The starting design is a 124-residue nanobody directed against YcgZ, a putative two-component-system connector protein from Mixta. The structures and binding effects described here are a model's informed guesses, and none has been measured.

Target sequence: MMQQQRWTPEAGCKPVQPYAMADSTIPTRQETLGQVVEDILRAGQSVNRKAICSRLLVKLDGAAGTEMETHYHGLLALVLGRE

Starting nanobody: QVQLVESGGSLVQPGGSLRLSCAASGRSLRQYSVGWFRQAPGKEREFVAAIDVYFGITNYADSAKGRFTLSRDNTKNTVYLQMNSLKPDDTAVYYCAAGDPTKVSPDESNYDYWGQGTQVTVSS

This is the structural model for those sequences.
Amino acid sequence: MMQQQRWTPEAGCKPVQPYAMADSTIPTRQETLGQVVEDILRAGQSVNRKAICSRLLVKLDGAAGTEMETHYHGLLALVLGRE
Amino acid sequence: QVQLVESGGSLVQPGGSLRLSCAASGRSLRQYSVGWFRQAPGKEREFVAAIDVYFGITNYADSAKGRFTLSRDNTKNTVYLQMNSLKPDDTAVYYCAAGDPTKVSPDESNYDYWGQGTQVTVSS
Repeated sequence: MMQQQRWTPEAGCKPVQPYAMADSTIPTRQETLGQVVEDILRAGQSVNRKAICSRLLVKLDGAAGTEMETHYHGLLALVLGRE
Repeated sequence: QVQLVESGGSLVQPGGSLRLSCAASGRSLRQYSVGWFRQAPGKEREFVAAIDVYFGITNYADSAKGRFTLSRDNTKNTVYLQMNSLKPDDTAVYYCAAGDPTKVSPDESNYDYWGQGTQVTVSS
């Protein structure tokens, strides 16, 4: 019910099925940043560089020793203008 | 919430060295910039040095450059201030503070959490 209600297929931008196989692919930078901004908005907080950076740093702590660590590190460098 | 406890303050002779520690509990200091401030008797609290804990970017006040060095130990959730070539003018209560991770700022308003301070006294 939940997935079916809010599910919006994209196929390439288009999906072929109502349920995509879960996998461990690294999200794009845009996908992660979009989720971070959504989380900030849902928490009733202002979207700004400090808020985005703080959430990425928390995600980094939880991703230590994983492939996601490099992904979050790169995003953090982008947000802080250190690329 | 992060809680900060400074330690390592003591009495030293001019020219001596001390290492101050800022140990944190509750959250990882990697989520913050950490600043050191000091307040001598009868003076305003002033900026000493700050570090972006994740990237290691530092900012030193002119009075600290060349004599003081910031470092960190993430396994102990601690930031250190190594103070060398101490002078009587360095006598103060030293505070660590954690705040906005996007700035290595000399501005106290960018720091949300403060320790209670540790006394450093430099005299003969």

Residues are numbered sequentially along each chain, not by an antibody scheme. All three CDR loops meet a mostly helical face of the target. In CDR1, R30 forms a salt bridge with target D61, while Q31 hydrogen-bonds to D61 and rests against L57 and V58. In CDR2, Y54 and F55 cover a largely hydrophobic patch comprising target L57, L60, H73, L76, A77 and L80. Target R82, in a loop beside this patch, pairs with the binder's D52 and touches F55 and I57. In CDR3, D100, P101 and T102 lie along target R49, K50, C53, L57 and L80, and D112 forms a salt bridge with K50.

Each variant is built on, and compared with, the best design so far, called the working design.

## Variant 1: S28H

S28H is predicted to diminish binding sharply. The CDR1 serine only grazes target D61, yet with histidine the model cannot place the nanobody reliably. So faint a contact does not explain the loss, though a bulky ring might disturb the loop.

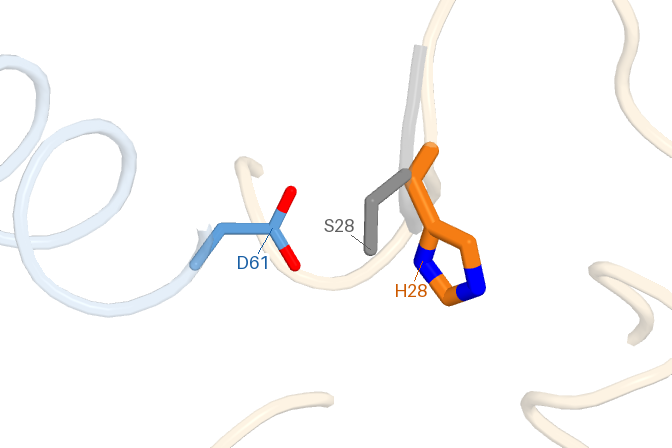
S28H near target D61, with the old side chain in gray, the new one in orange and the target in blue. Throughout, dashed lines are the polar contacts of just the one model drawn; a bond that most other predictions lack is treated as absent in the text.

## Variant 2: Q31K

With Q31K, predicted affinity falls steeply. Glutamine lies against target L57 and V58 and hydrogen-bonds to D61. Lysine could in principle pair with D61, but no dependable complex emerges. A neutral amide may suit this partly hydrophobic spot better than a charge.

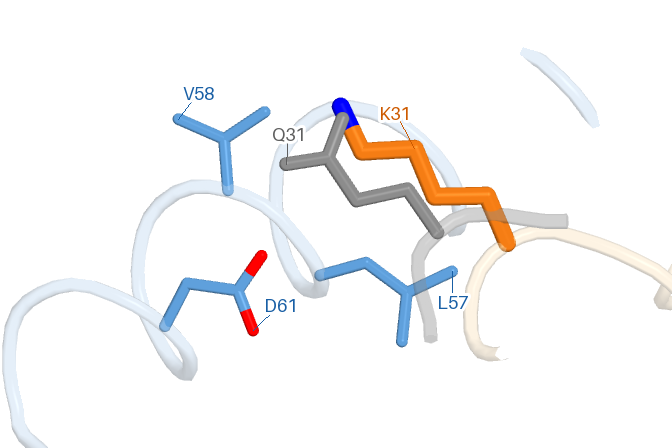
Q31K with target L57, V58 and D61.

## Variant 3: D100E

D100E is predicted to be very damaging. The CDR3 aspartate sits against target K50, and glutamate leaves the docking uncertain. Since the charge is unchanged, the extra methylene probably spoils the local fit or the shape of the loop.

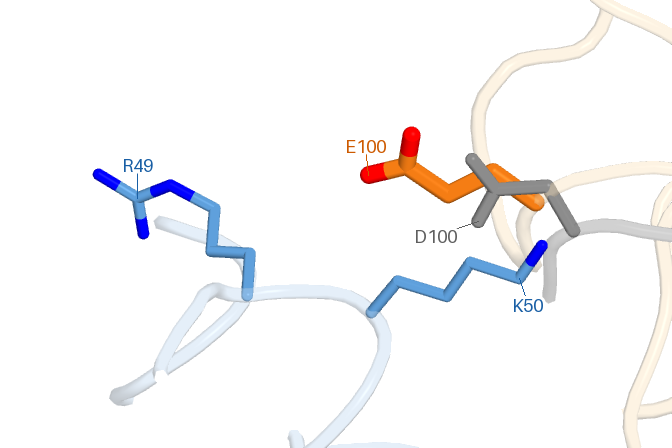
D100E beside target R49 and K50.

## Variant 4: Y32F

Y32F is predicted to strengthen binding, and it enters the working design. Neither ring makes lasting contact with the target, so the interface offers no direct explanation. Removing the hydroxyl may help CDR1 settle against the rest of the nanobody.

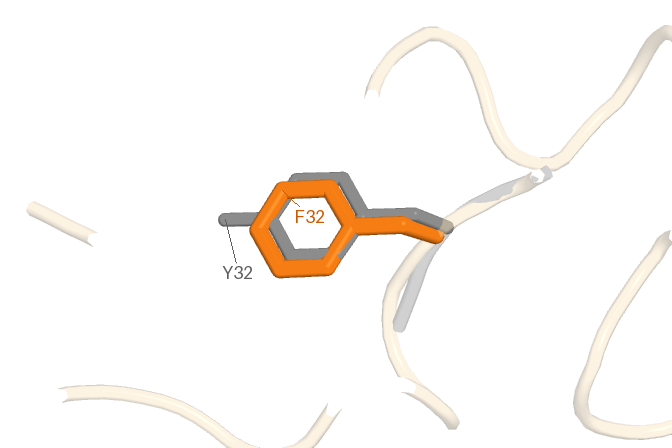
Y32F, with no target residue close enough to be drawn.

## Variant 5: F55D

The F55D variant is far less likely to bind, by the model. In the working design, the phenylalanine covers target L76, A77 and L80 and touches R82. With aspartate, the binding mode becomes unclear. A short carboxylate gives up the hydrophobic contact and may be poorly placed to pair with R82, which the binder's D52 already engages.

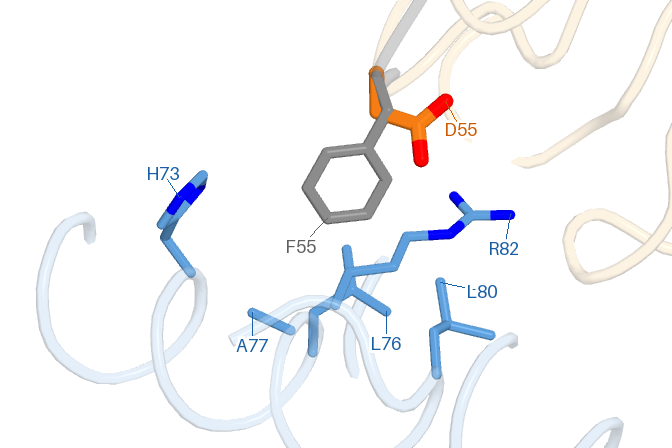
F55D laid onto the earlier design's pose, with target H73, L76, A77, L80 and R82.

## Variant 6: D52W+D100E

Predicted affinity drops a long way with D52W+D100E. The changes replace the aspartates that meet target R82 and K50, and the model finds no trustworthy arrangement. D100E was already very damaging alone, so this variant says little about the tryptophan.

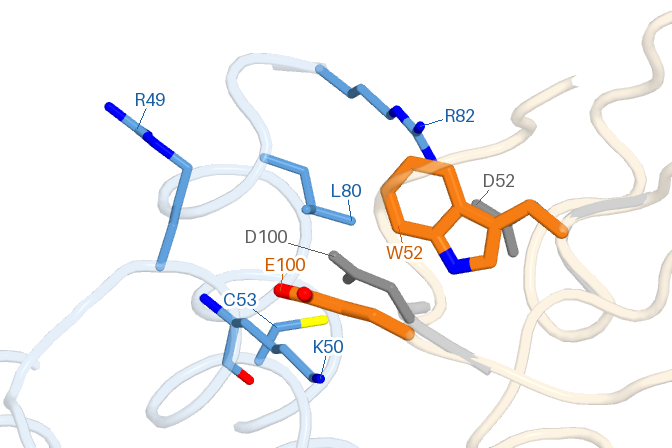
D52W+D100E laid onto the earlier design's pose, with target R49, K50, C53, L80 and R82.

## Variant 7: S28G

S28G is predicted to weaken binding. Glycine brushes target D61 just as serine does, so the contacts do not account for the difference. One possibility is that glycine loosens the backbone just ahead of the binder's R30 and Q31.

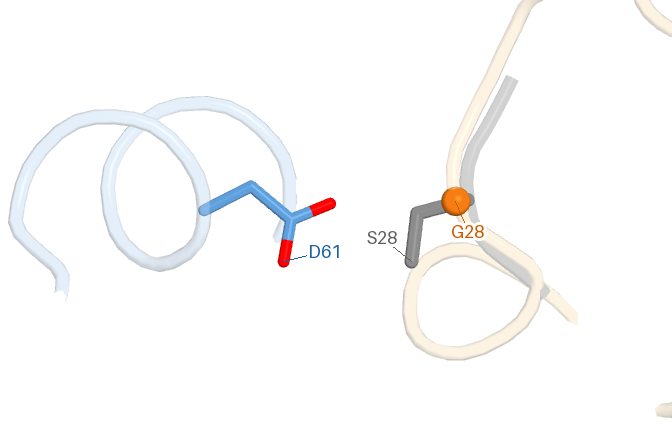
S28G near target D61.

## Variant 8: F55L+P101W

F55L+P101W is predicted to diminish binding greatly. Before the changes, F55 lies over target L76, A77, L80 and R82, and P101 against L57. Afterward, the nanobody has no well-defined position. Leucine offers less surface than phenylalanine, and tryptophan is far bulkier than proline, but their effects cannot be separated here.

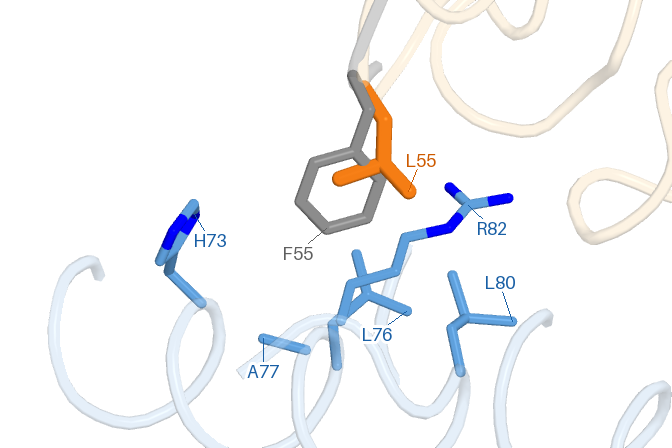
F55L laid onto the earlier design's pose, with target H73, L76, A77, L80 and R82.

## Variant 9: D52Y

D52Y is predicted to be severely damaging. It removes the carboxylate that pairs with target R82, and the model loses confidence in the complex. Either the missing charge or the difficulty of fitting a rigid ring at this CDR2 position could be responsible.

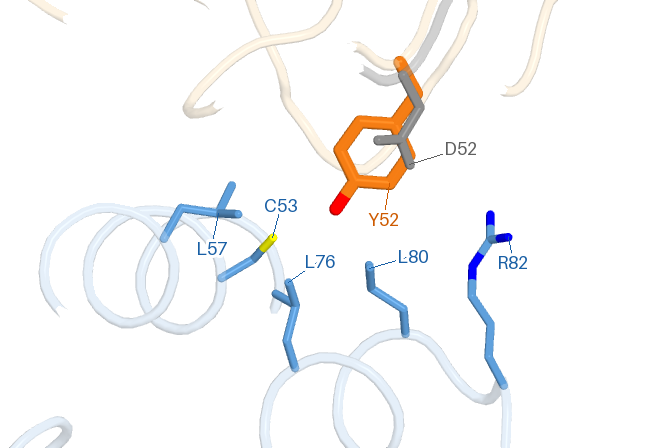
D52Y with target C53, L57, L76, L80 and R82.

## Variant 10: Q31D

With Q31D, the nanobody is much less likely to bind, by the model. No reliable placement replaces glutamine's contacts with target L57, V58 and D61. Aspartate is shorter, cannot donate the same hydrogen bond and would probably repel D61. Both charges have now fared poorly here, which points to a need for the neutral amide.

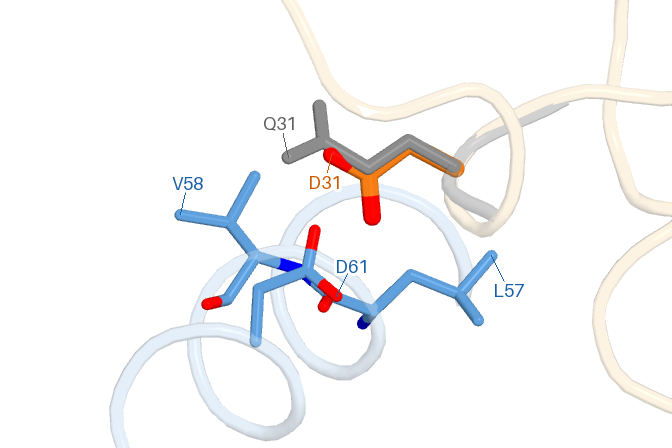
Q31D laid onto the earlier design's pose, with target L57, V58 and D61.

## Variant 11: P101N

P101N sends predicted affinity sharply down. Proline rests on target L57, whereas the asparagine variant cannot be docked with any certainty. The change puts a polar group by a leucine and frees the CDR3 backbone, and either could be costly.

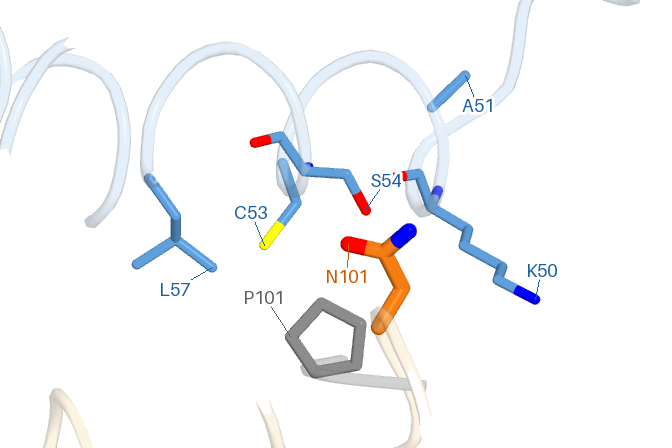
P101N laid onto the earlier design's pose, with target K50, A51, C53, S54 and L57.

## Variant 12: D52M

D52M is predicted to boost binding greatly and is carried forward. The salt bridge to target R82 disappears, as does F55's contact with R82, and the methionine makes only glancing contact with L80. These contacts hardly explain so large a gain. Perhaps a flexible, nonpolar chain suits the edge of the hydrophobic patch, where a carboxylate is costly to shield from water. The salt bridge is evidently dispensable in the model, so tyrosine's trouble was more likely its shape.

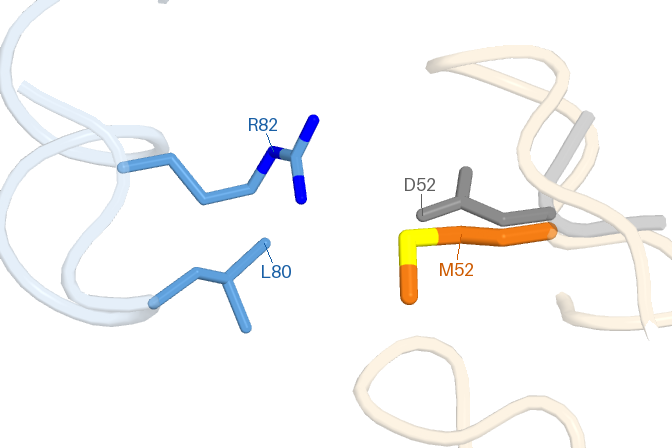
D52M with target L80 and R82.

## Variant 13: F55E+K103G

F55E+K103G is predicted to be advantageous, and both changes join the working design. F55 had been lying against target H73, L76 and L80, whereas E55 instead meets R82 and forms a salt bridge. Position 103, in CDR3, has no consistent target contact before or after. Elsewhere, the binder's M52 and Y54 settle against L80 and R30 against L60, while I57 loses touch with R82.

Glutamate may succeed where aspartate did not because it reaches farther, or because D52M has freed R82. The glycine could also contribute, so neither change can take the credit alone.

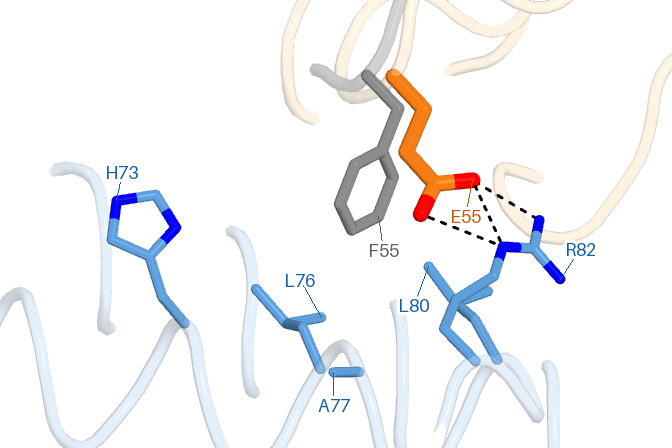
F55E with target H73, L76, A77, L80 and R82.

## Variant 14: Y54D

Y54D is predicted to weaken binding drastically. The tyrosine nestles among target L57, L60, H73, L76 and L80 and hydrogen-bonds to H73. With aspartate, the model offers no convincing complex. A small, charged side chain presumably cannot replace the ring's broad coverage of these leucines.

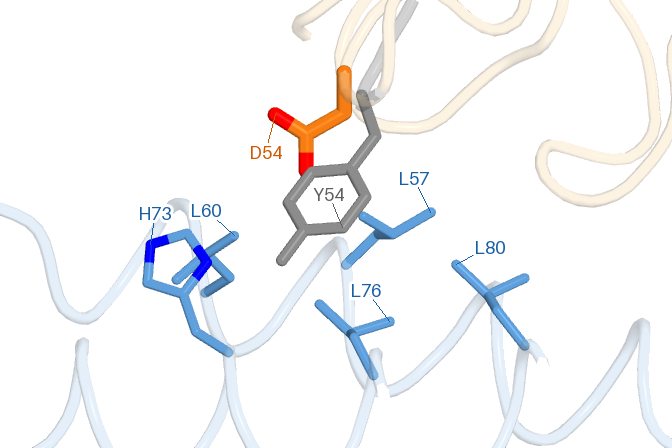
Y54D laid onto the earlier design's pose, with target L57, L60, H73, L76 and L80.

## Variant 15: P101L

For P101L, predicted affinity falls heavily. Proline now touches target C53 as well as L57, and leucine leaves the nanobody's position unresolved. Because leucine is also nonpolar, hydrophobicity alone seems insufficient. Together with the asparagine result, this suggests that proline's compact shape or backbone restraint is what matters.

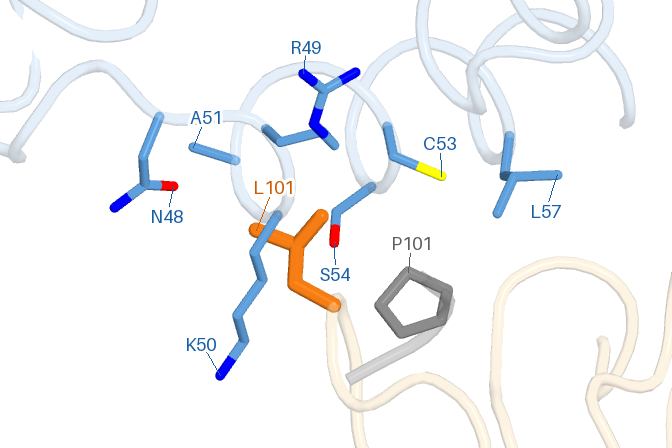
P101L laid onto the earlier design's pose, with target N48, R49, K50, A51, C53, S54 and L57.

## Variant 16: Y54S+D112F

The model rates Y54S+D112F as far less likely to bind. The pair removes both the ring lying among the target's leucines and the carboxylate paired with K50, and no dependable docking remains. Serine keeps a hydroxyl but probably cannot reach H73. Either change could account for the loss.

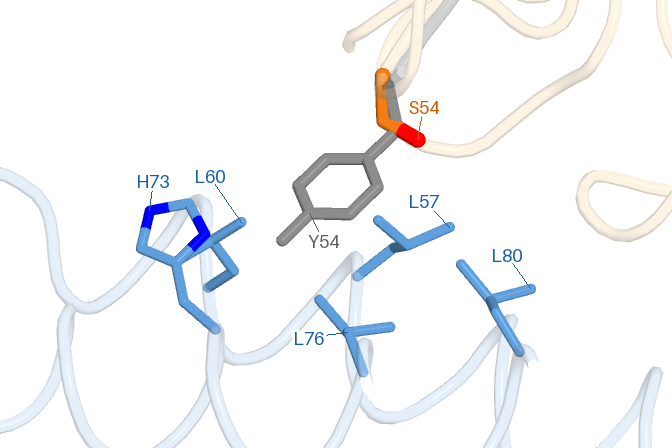
Y54S laid onto the earlier design's pose, with target L57, L60, H73, L76 and L80.

## Variant 17: S28P

S28P is predicted to be tolerated, leaving binding about the same, and the working design keeps serine. Proline sits more snugly against target D61, to no evident benefit. With histidine and glycine both unfavorable, this position may call for a small residue that does not loosen the loop.

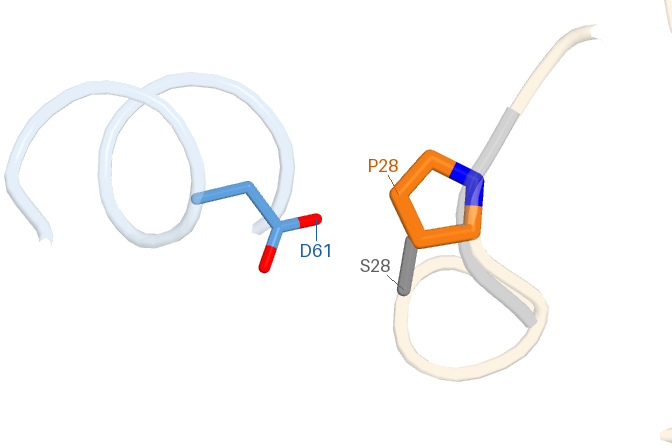
S28P beside target D61.

## Variant 18: D112Y

D112Y is predicted to diminish binding substantially. The salt bridge with target K50 gives way to a faint tyrosine contact, and in CDR2, E55 no longer nestles against R82. This single change suggests that the charge pair helps hold the whole nanobody in place.

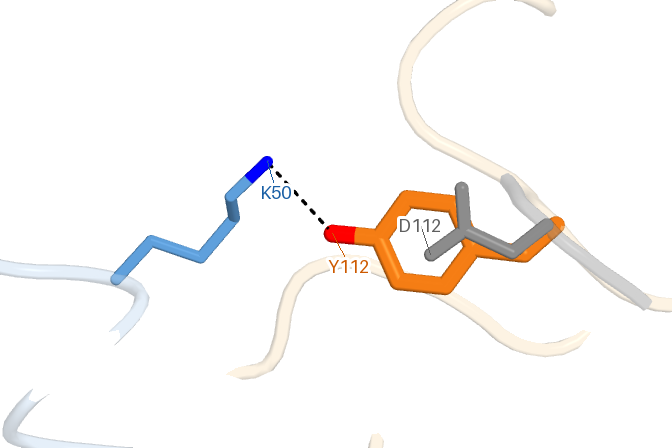
D112Y with target K50.

## Variant 19: R30Y

With R30Y, predicted affinity falls. Arginine lies along target L60 and pairs with D61, while tyrosine merely skims L57. The ring apparently cannot replace a long chain that offers nonpolar contact along its stem and a positive charge at its tip.

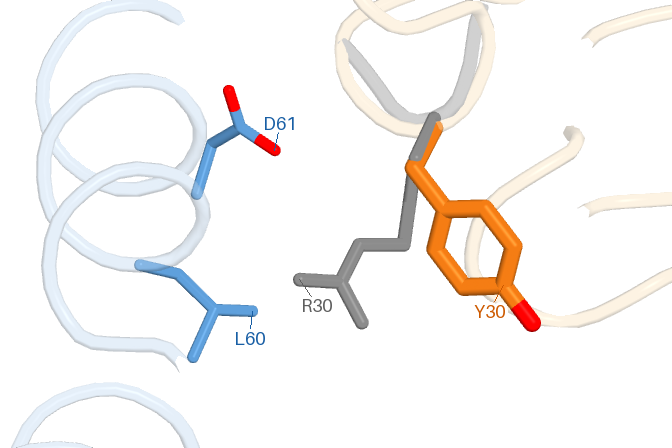
R30Y with target L60 and D61.

## The final design

The best design overall is variant 13, which carries Y32F+D52M+F55E+K103G. It is predicted to bind far more strongly than the start, and the model is confident in its interface.

Final nanobody: QVQLVESGGSLVQPGGSLRLSCAASGRSLRQFSVGWFRQAPGKEREFVAAIMVYEGITNYADSAKGRFTLSRDNTKNTVYLQMNSLKPDDTAVYYCAAGDPTGVSPDESNYDYWGQGTQVTVSS

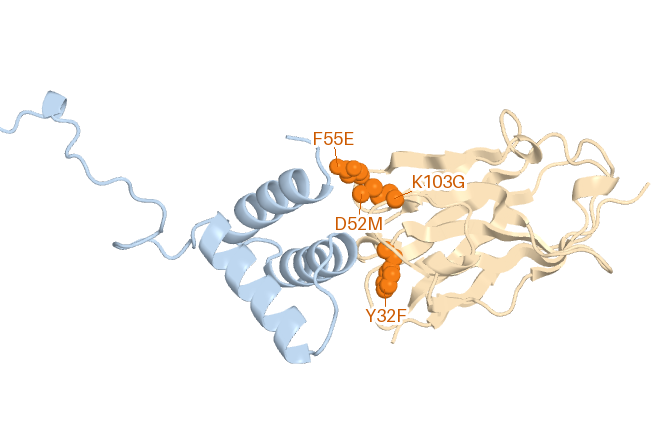
The whole final complex, with the target in pale blue, the binder in pale orange and the side chains that differ from the start as orange spheres.

## What this target wants

The predictions favor nonpolar coverage of the target's leucine patch, with complementary charges around it. At the center, the binder's Y54 supplies a broad ring for L57, L60, L76 and L80 and a hydrogen bond to H73. Flexible, nonpolar M52 adjoins L80, compact P101 meets C53 and L57, and T102 lies against R49, C53 and L80.

Around the edge, the model prefers positive R30 and neutral Q31 facing target D61, and the aspartates D100 and D112 facing K50. E55 pairs with target R82, though it was tried only alongside M52 and G103. F32 is favored without lasting target contact, and position 28 accepts serine or proline.

The predictions argue against charging position 31, putting an aromatic ring at 52, shrinking Y54, replacing P101, lengthening D100, or trading the charges at 30 and 112 for rings. Aspartate at 55 also fares poorly, at least next to D52. Each salt bridge needs to be judged in its setting, since the change predicted to help most, D52M, removes one.